# A helical minibinder against a DUF1330 protein

An arginine in a surface loop marked the site studied here, on a DUF1330 domain-containing protein from Alphaproteobacteria. Around it lay loops rich in glycine and alanine, a glutamate on a strand and an aspartate on a short helical stretch. All structures and effects on binding below were computed by a prediction model, and none was measured in the laboratory.

Target sequence: MIVRYGIYEGSVAAENQAQFDRNMGDEVVPMLARMPGVLEVRLLRGIGVGALAPRYHQMIELSFADDAGLLMAMNSAERRDIGRVQAPSLDLFSGHTPHANFSVTRRLRGANVK

Starting binder sequence: MDKKRLRRLIKKAKRKLKKEFKKIVKENKGDPEKVYELINEATDRFRAFYKEKVKKIFTDPEDYMYAKQEMSKALYLFGQEYKLRLANDPDFVS

The 94-residue binder met the target through its second and third helices. Each mutant was made from the running best, initially the starting design, and compared with it.

## The target's A51–R55 loop

The first mutant combined Y36F in helix 2 with A87K in helix 3. Binder Y36 had rested against target A51 and L52, and binder A87 against L52. The double mutant was predicted to perform far worse than the running best and was dropped. It could not be placed reliably on the target. Losing the tyrosine hydroxyl or crowding a leucine with a long, charged lysine might have been responsible, but the edits were not separated.

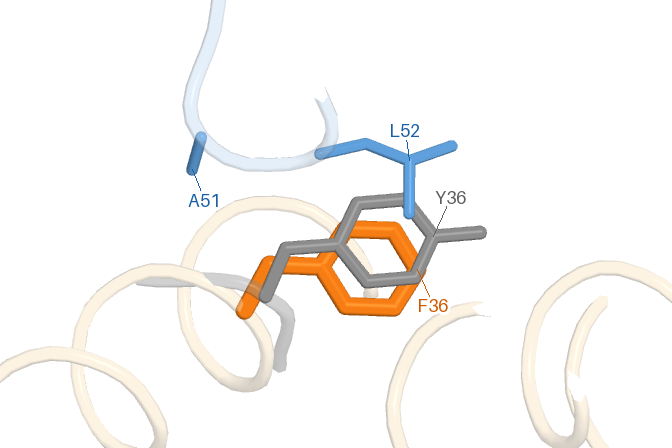
Y36F beside target A51 and L52, with the old side chain in gray, the new one in orange and target residues in blue, as in all close-ups. Here and below, any dashes link polar atoms that lie close in one sampled model; the text goes by what most predictions agree on, which may be fewer bonds.

D44N replaced the helix 2 aspartate that formed a salt bridge with target R55. The prediction was reduced binding, and D44 stayed. The asparagine only grazed target S11, and binder E37 lost contact with target A51, although binder K83 gained a hydrogen bond to the target's L52 backbone. Asparagine has nearly the shape of aspartate without its charge, so the lost ion pair was the likely cost.

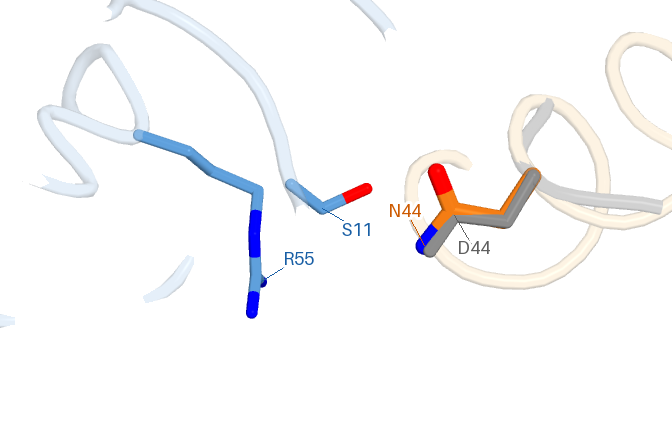
D44N with target S11 and R55.

## The target's F93–G95 loop and the binder's periphery

S72D altered a helix 3 serine that hydrogen-bonded to the backbone of target G95. Predicted affinity rose greatly, and this mutant became the running best. The aspartate lay against target S94. Binder Y64 gained a hydrogen bond to target D91, while binder K68 traded its salt bridge with D91 for close contact with that residue and a hydrogen bond to the target's L90 backbone. Binder L77 left target H96. The benefit may have come from this wider resettling, since the aspartate's own contact hardly explained it.

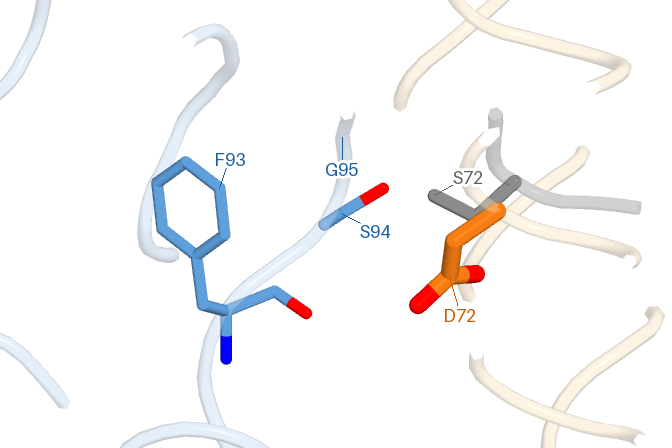
S72D with target F93, S94 and G95.

K55R changed a helix 2 lysine of the binder that had no persistent contact with the target. This form was modelled to perform on a par with the running best and was not retained. The arginine also stayed clear of the target, and conserving a charge outside the interface presumably changed little.

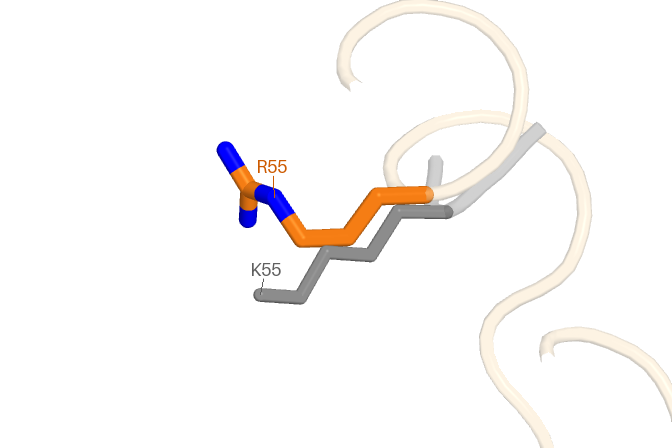
K55R on the binder, with no target residue near enough to show.

## Helix 3, from target A51 to G95

K83L removed a helix 3 lysine that hydrogen-bonded to the backbone of target A51 and lay against L52. The computed effect was a large reduction in binding, so K83 was kept. Leucine merely brushed both residues, and binder Y36 and E37 lost their contacts with A51. A lysine can lay its hydrocarbon stem along a leucine while its amine reaches a backbone carbonyl; the shorter, nonpolar replacement apparently did neither job.

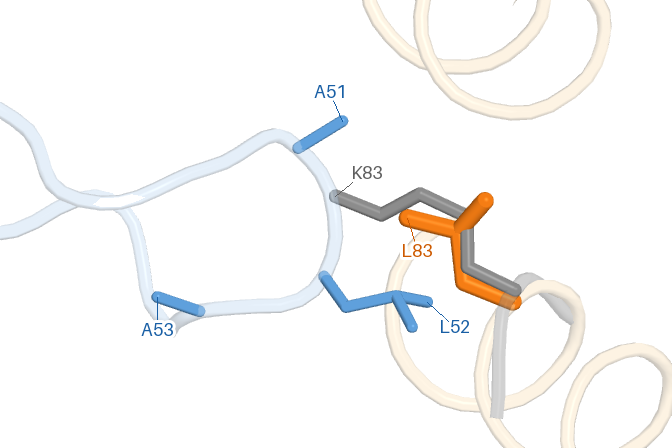
K83L with target A51, L52 and A53.

E62K reversed the charge of a helix 3 glutamate that did not engage the target. Expected affinity roughly matched the running best, which was left unchanged. The lysine found no partner either, suggesting that charge here mattered little to the interface.

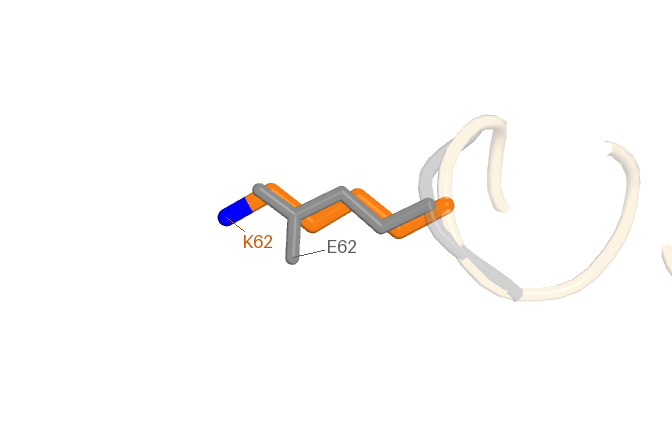
E62K on the binder, with no target residue within drawing distance.

K83W returned to the lysine that met target A51 and L52. Against the target, this form was predicted to perform far worse than the running best and was discarded. No dependable binding arrangement emerged. Both leucine and tryptophan lack lysine's flexible, charged tip, which suggested that the position needed a polar group able to reach the backbone more than it needed hydrophobic bulk.

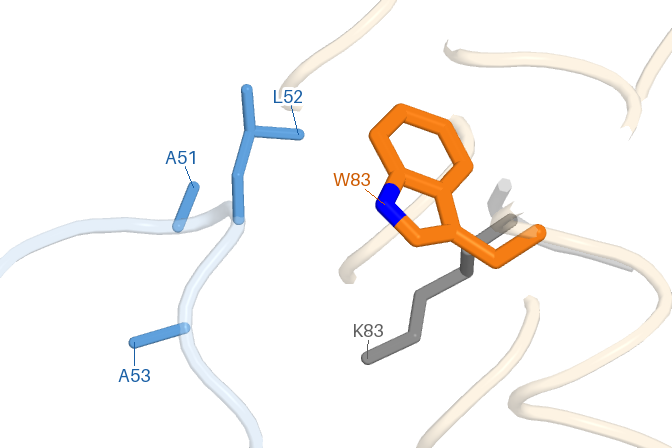
K83W with target A51, L52 and A53.

## Charged positions and their surroundings

The next mutant paired D44K with the reversion D72S. In the running best, binder D44 bonded to target S11 and formed the salt bridge with R55, while binder D72 rested against target S94. The model called for a large loss of binding, and both aspartates stayed. The complex had no trustworthy predicted arrangement. A lysine facing R55 would be expected to repel it, but the reversion also undid an earlier large gain, so neither edit could take sole blame.

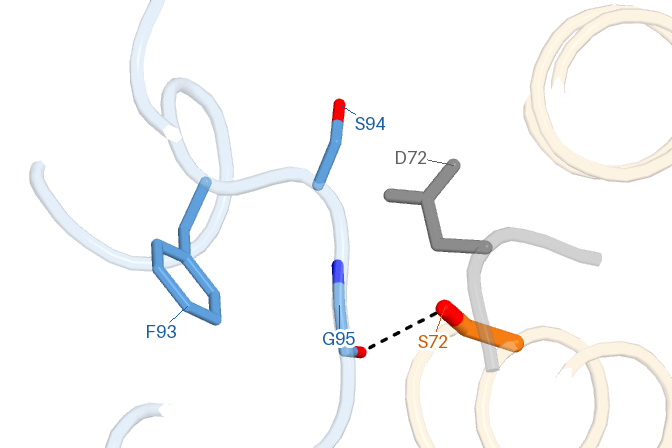
D72S, one of the two edits, with target F93, S94 and G95.

R8K exchanged an arginine in helix 1, which made no lasting target contact. Predicted affinity was about level with the running best, and the edit was set aside. The lysine likewise remained out of contact, as expected on a helix outside the binding face.

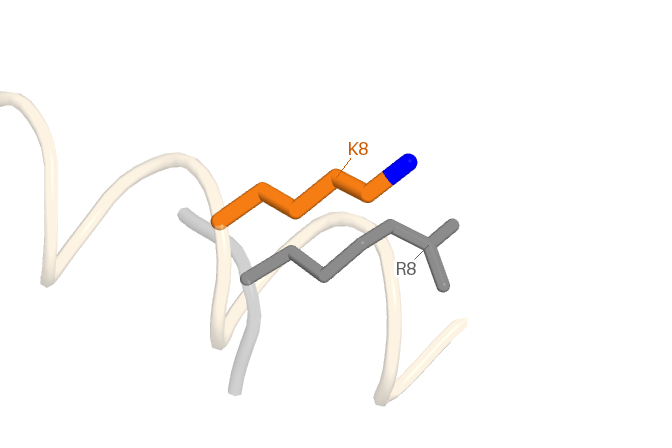
R8K on the binder, with no target residue close enough to appear.

## Around target A51, P54 and E9

Q80Y replaced a helix 3 glutamine that lightly skirted target L52, A53, P54 and R55. The tyrosine form was computed to perform worse than the running best and was not adopted. Its ring settled against P54, while binder E33 gained contact with target A51 and binder D72 with target G95. Aromatic rings often pair well with proline, and these added contacts did not explain the decline.

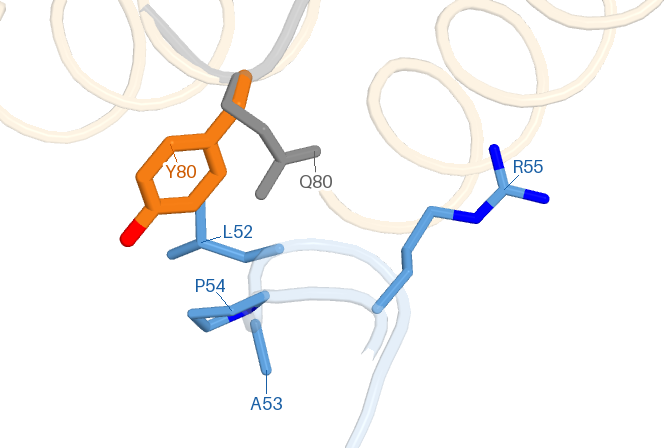
Q80Y with target L52, A53, P54 and R55.

E37V changed a helix 2 glutamate that leaned on target A51. The prediction showed essentially no effect on binding, and E37 remained. Valine made the same contact, so touching this alanine probably did not require a charge.

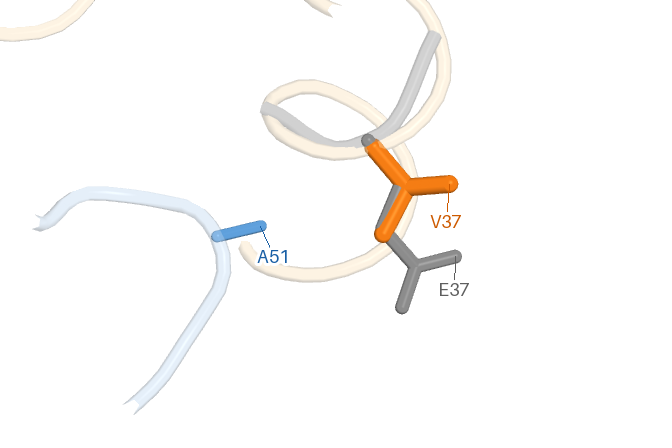
E37V with target A51.

Q80R and L84N were then introduced together in helix 3. Binder Q80 had only skimmed target residues L52 to R55, and binder L84 had just reached L52. Modelled affinity increased, and the double mutant became the running best. R80 lay against target E9 and formed a salt bridge with it, N84 remained marginal to L52, and binder L77 regained contact with target H96. The new ion pair was the most plausible source of the gain, although this mutant alone could not apportion it.

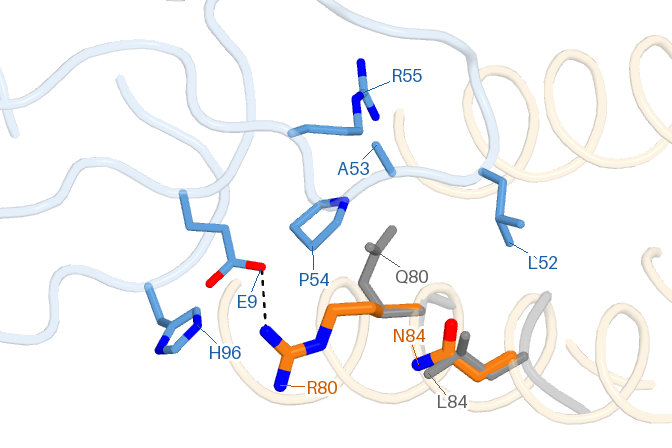
Q80R and L84N with target E9, L52, A53, P54, R55 and H96.

## The target's L90–G95 segment

Two reversions, D72S and N84L, were combined next. Binder D72 had lain against target S94, and binder N84 had been at the fringe of target L52. This form was predicted to perform far worse than the running best and was rejected. S72 touched S94 and recovered its hydrogen bond to the G95 backbone, and L84 stayed peripheral. However, binder D44 lost its bond to target S11, and binder K51 lost the salt bridge and backbone hydrogen bond it had by then formed with target D91. The earlier gain from S72D alone pointed to position 72 as the likelier cause.

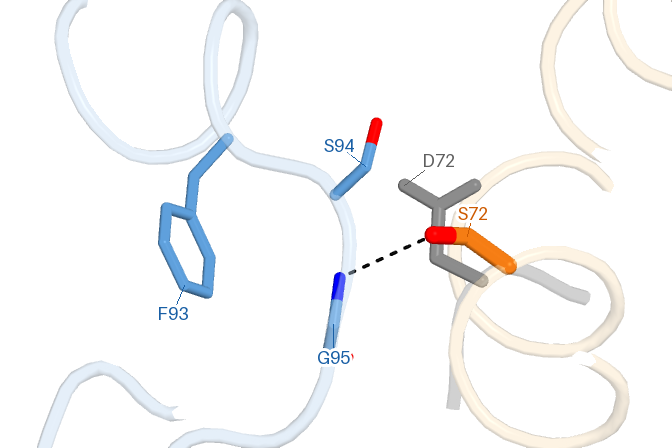
D72S, made alongside N84L, with target F93, S94 and G95.

K68H replaced a helix 3 lysine that lay against target D91 and hydrogen-bonded to the backbones of L90, D91 and F93. Binding was predicted to fall sharply, and K68 was retained. Histidine only grazed target S94. Although binder D72 gained a hydrogen bond to S94, binder R47 lost its close contact there, and the bonds from binder D44 to target S11 and binder K51 to the target's D91 backbone disappeared. A lysine amine can serve several carbonyls where a helical stretch ends, which a shorter, largely neutral ring probably could not do.

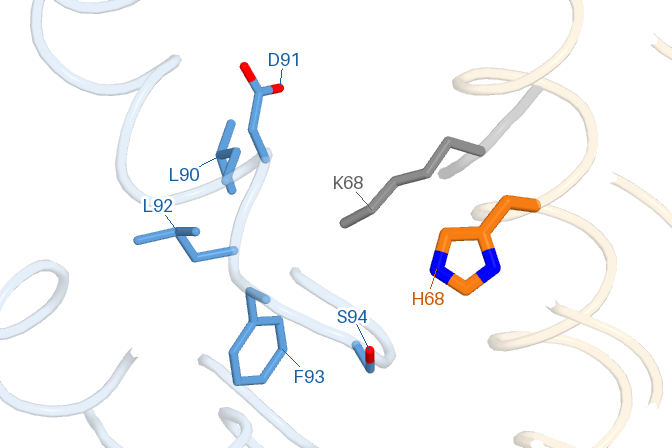
K68H with target L90, D91, L92, F93 and S94.

R47Q altered a helix 2 arginine that hydrogen-bonded to target S11 and the S94 backbone, rested against S94, and sat near the like charge of target R55. Computed affinity increased, making this mutant the running best. Glutamine kept the contact with S94 but neither hydrogen bond. Binder D72 gained a hydrogen bond to S94, and binder Y76 lost contact with target H96. Relief of repulsion from R55 may have outweighed the bonds given up.

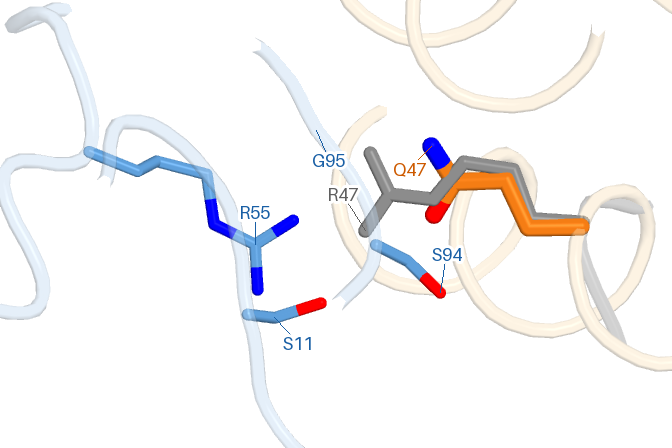
R47Q with target S11, R55, S94 and G95.

## The rim at target A51 and L52

E37Y placed an aromatic ring where the binder's glutamate met target A51. This form was modelled to perform about as well as the running best and was not carried forward. Tyrosine made only glancing contact with A51. Together with the valine result, this suggested a tolerant edge position.

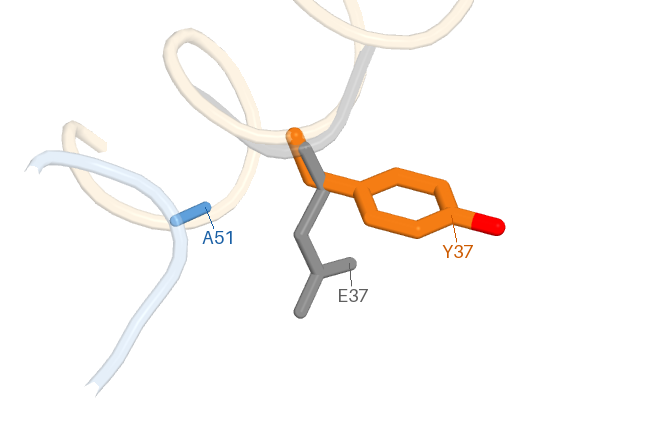
E37Y with target A51.

N84F replaced the binder asparagine that scarcely reached target L52. The predicted call was no real change in binding, and N84 stayed. Phenylalanine came no closer to a substantial contact, so its extra hydrophobic surface apparently went unused.

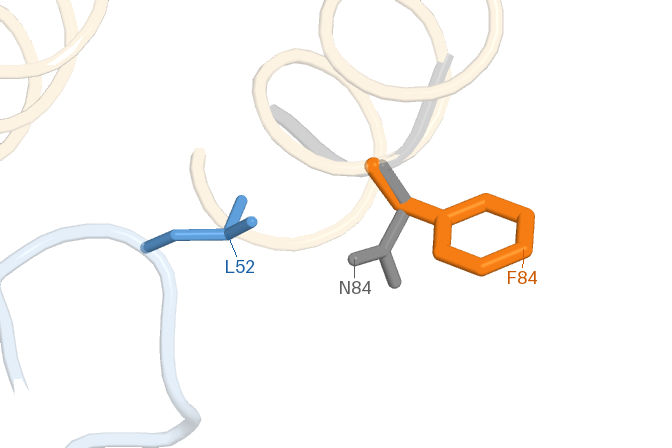
N84F with target L52.

N84L, now made alone, restored the original leucine at that same slight contact with target L52. Expected affinity again matched the running best, which stood. Leucine was equally peripheral. Although tested with R47Q present, this result supported Q80R as the source of the earlier paired gain, and D72S as the source of the loss in the double reversion.

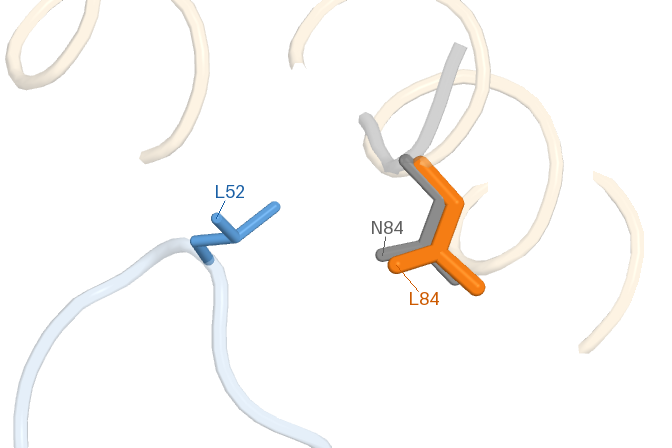
N84L with target L52.

## What the target wants from a binder

The best design overall carried R47Q, S72D, Q80R and L84N. It was predicted to bind far better than the starting design, with a confidently modelled interface.

Final binder sequence: MDKKRLRRLIKKAKRKLKKEFKKIVKENKGDPEKVYELINEATDRFQAFYKEKVKKIFTDPEDYMYAKQEMDKALYLFGREYKNRLANDPDFVS

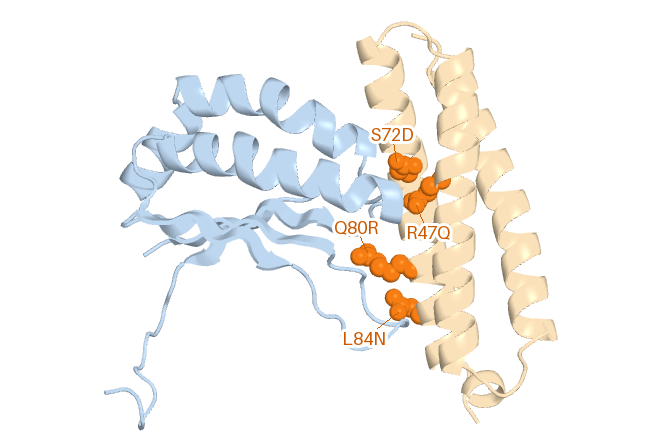
The final complex, with the target in pale blue, the binder in pale orange and side chains differing from the start as orange spheres.

The predictions favored complementary charges at binder positions 44 and 80: aspartate facing target R55 and arginine facing target E9. They favored neutral glutamine over arginine at 47, near R55, and aspartate over serine at 72, beside target S94. They also favored long, flexible lysines that could bond to the target's backbone, K68 at L90, D91 and F93, and K83 at A51.

Binder Y76 spanned target E9, G10, R55 and G95, N40 bonded to the A51 backbone, and K51 and Y64 engaged D91, but none of these binder residues was varied. Binder positions 37 and 84 tolerated every substitution tested alone, as did the noncontacting positions 8, 55 and 62.

The predictions argued against removing the negative charge at 44, returning to serine at 72, placing tyrosine at 80, combining Y36F with A87K, and replacing either backbone-binding lysine with the ring or hydrophobic side chains tried.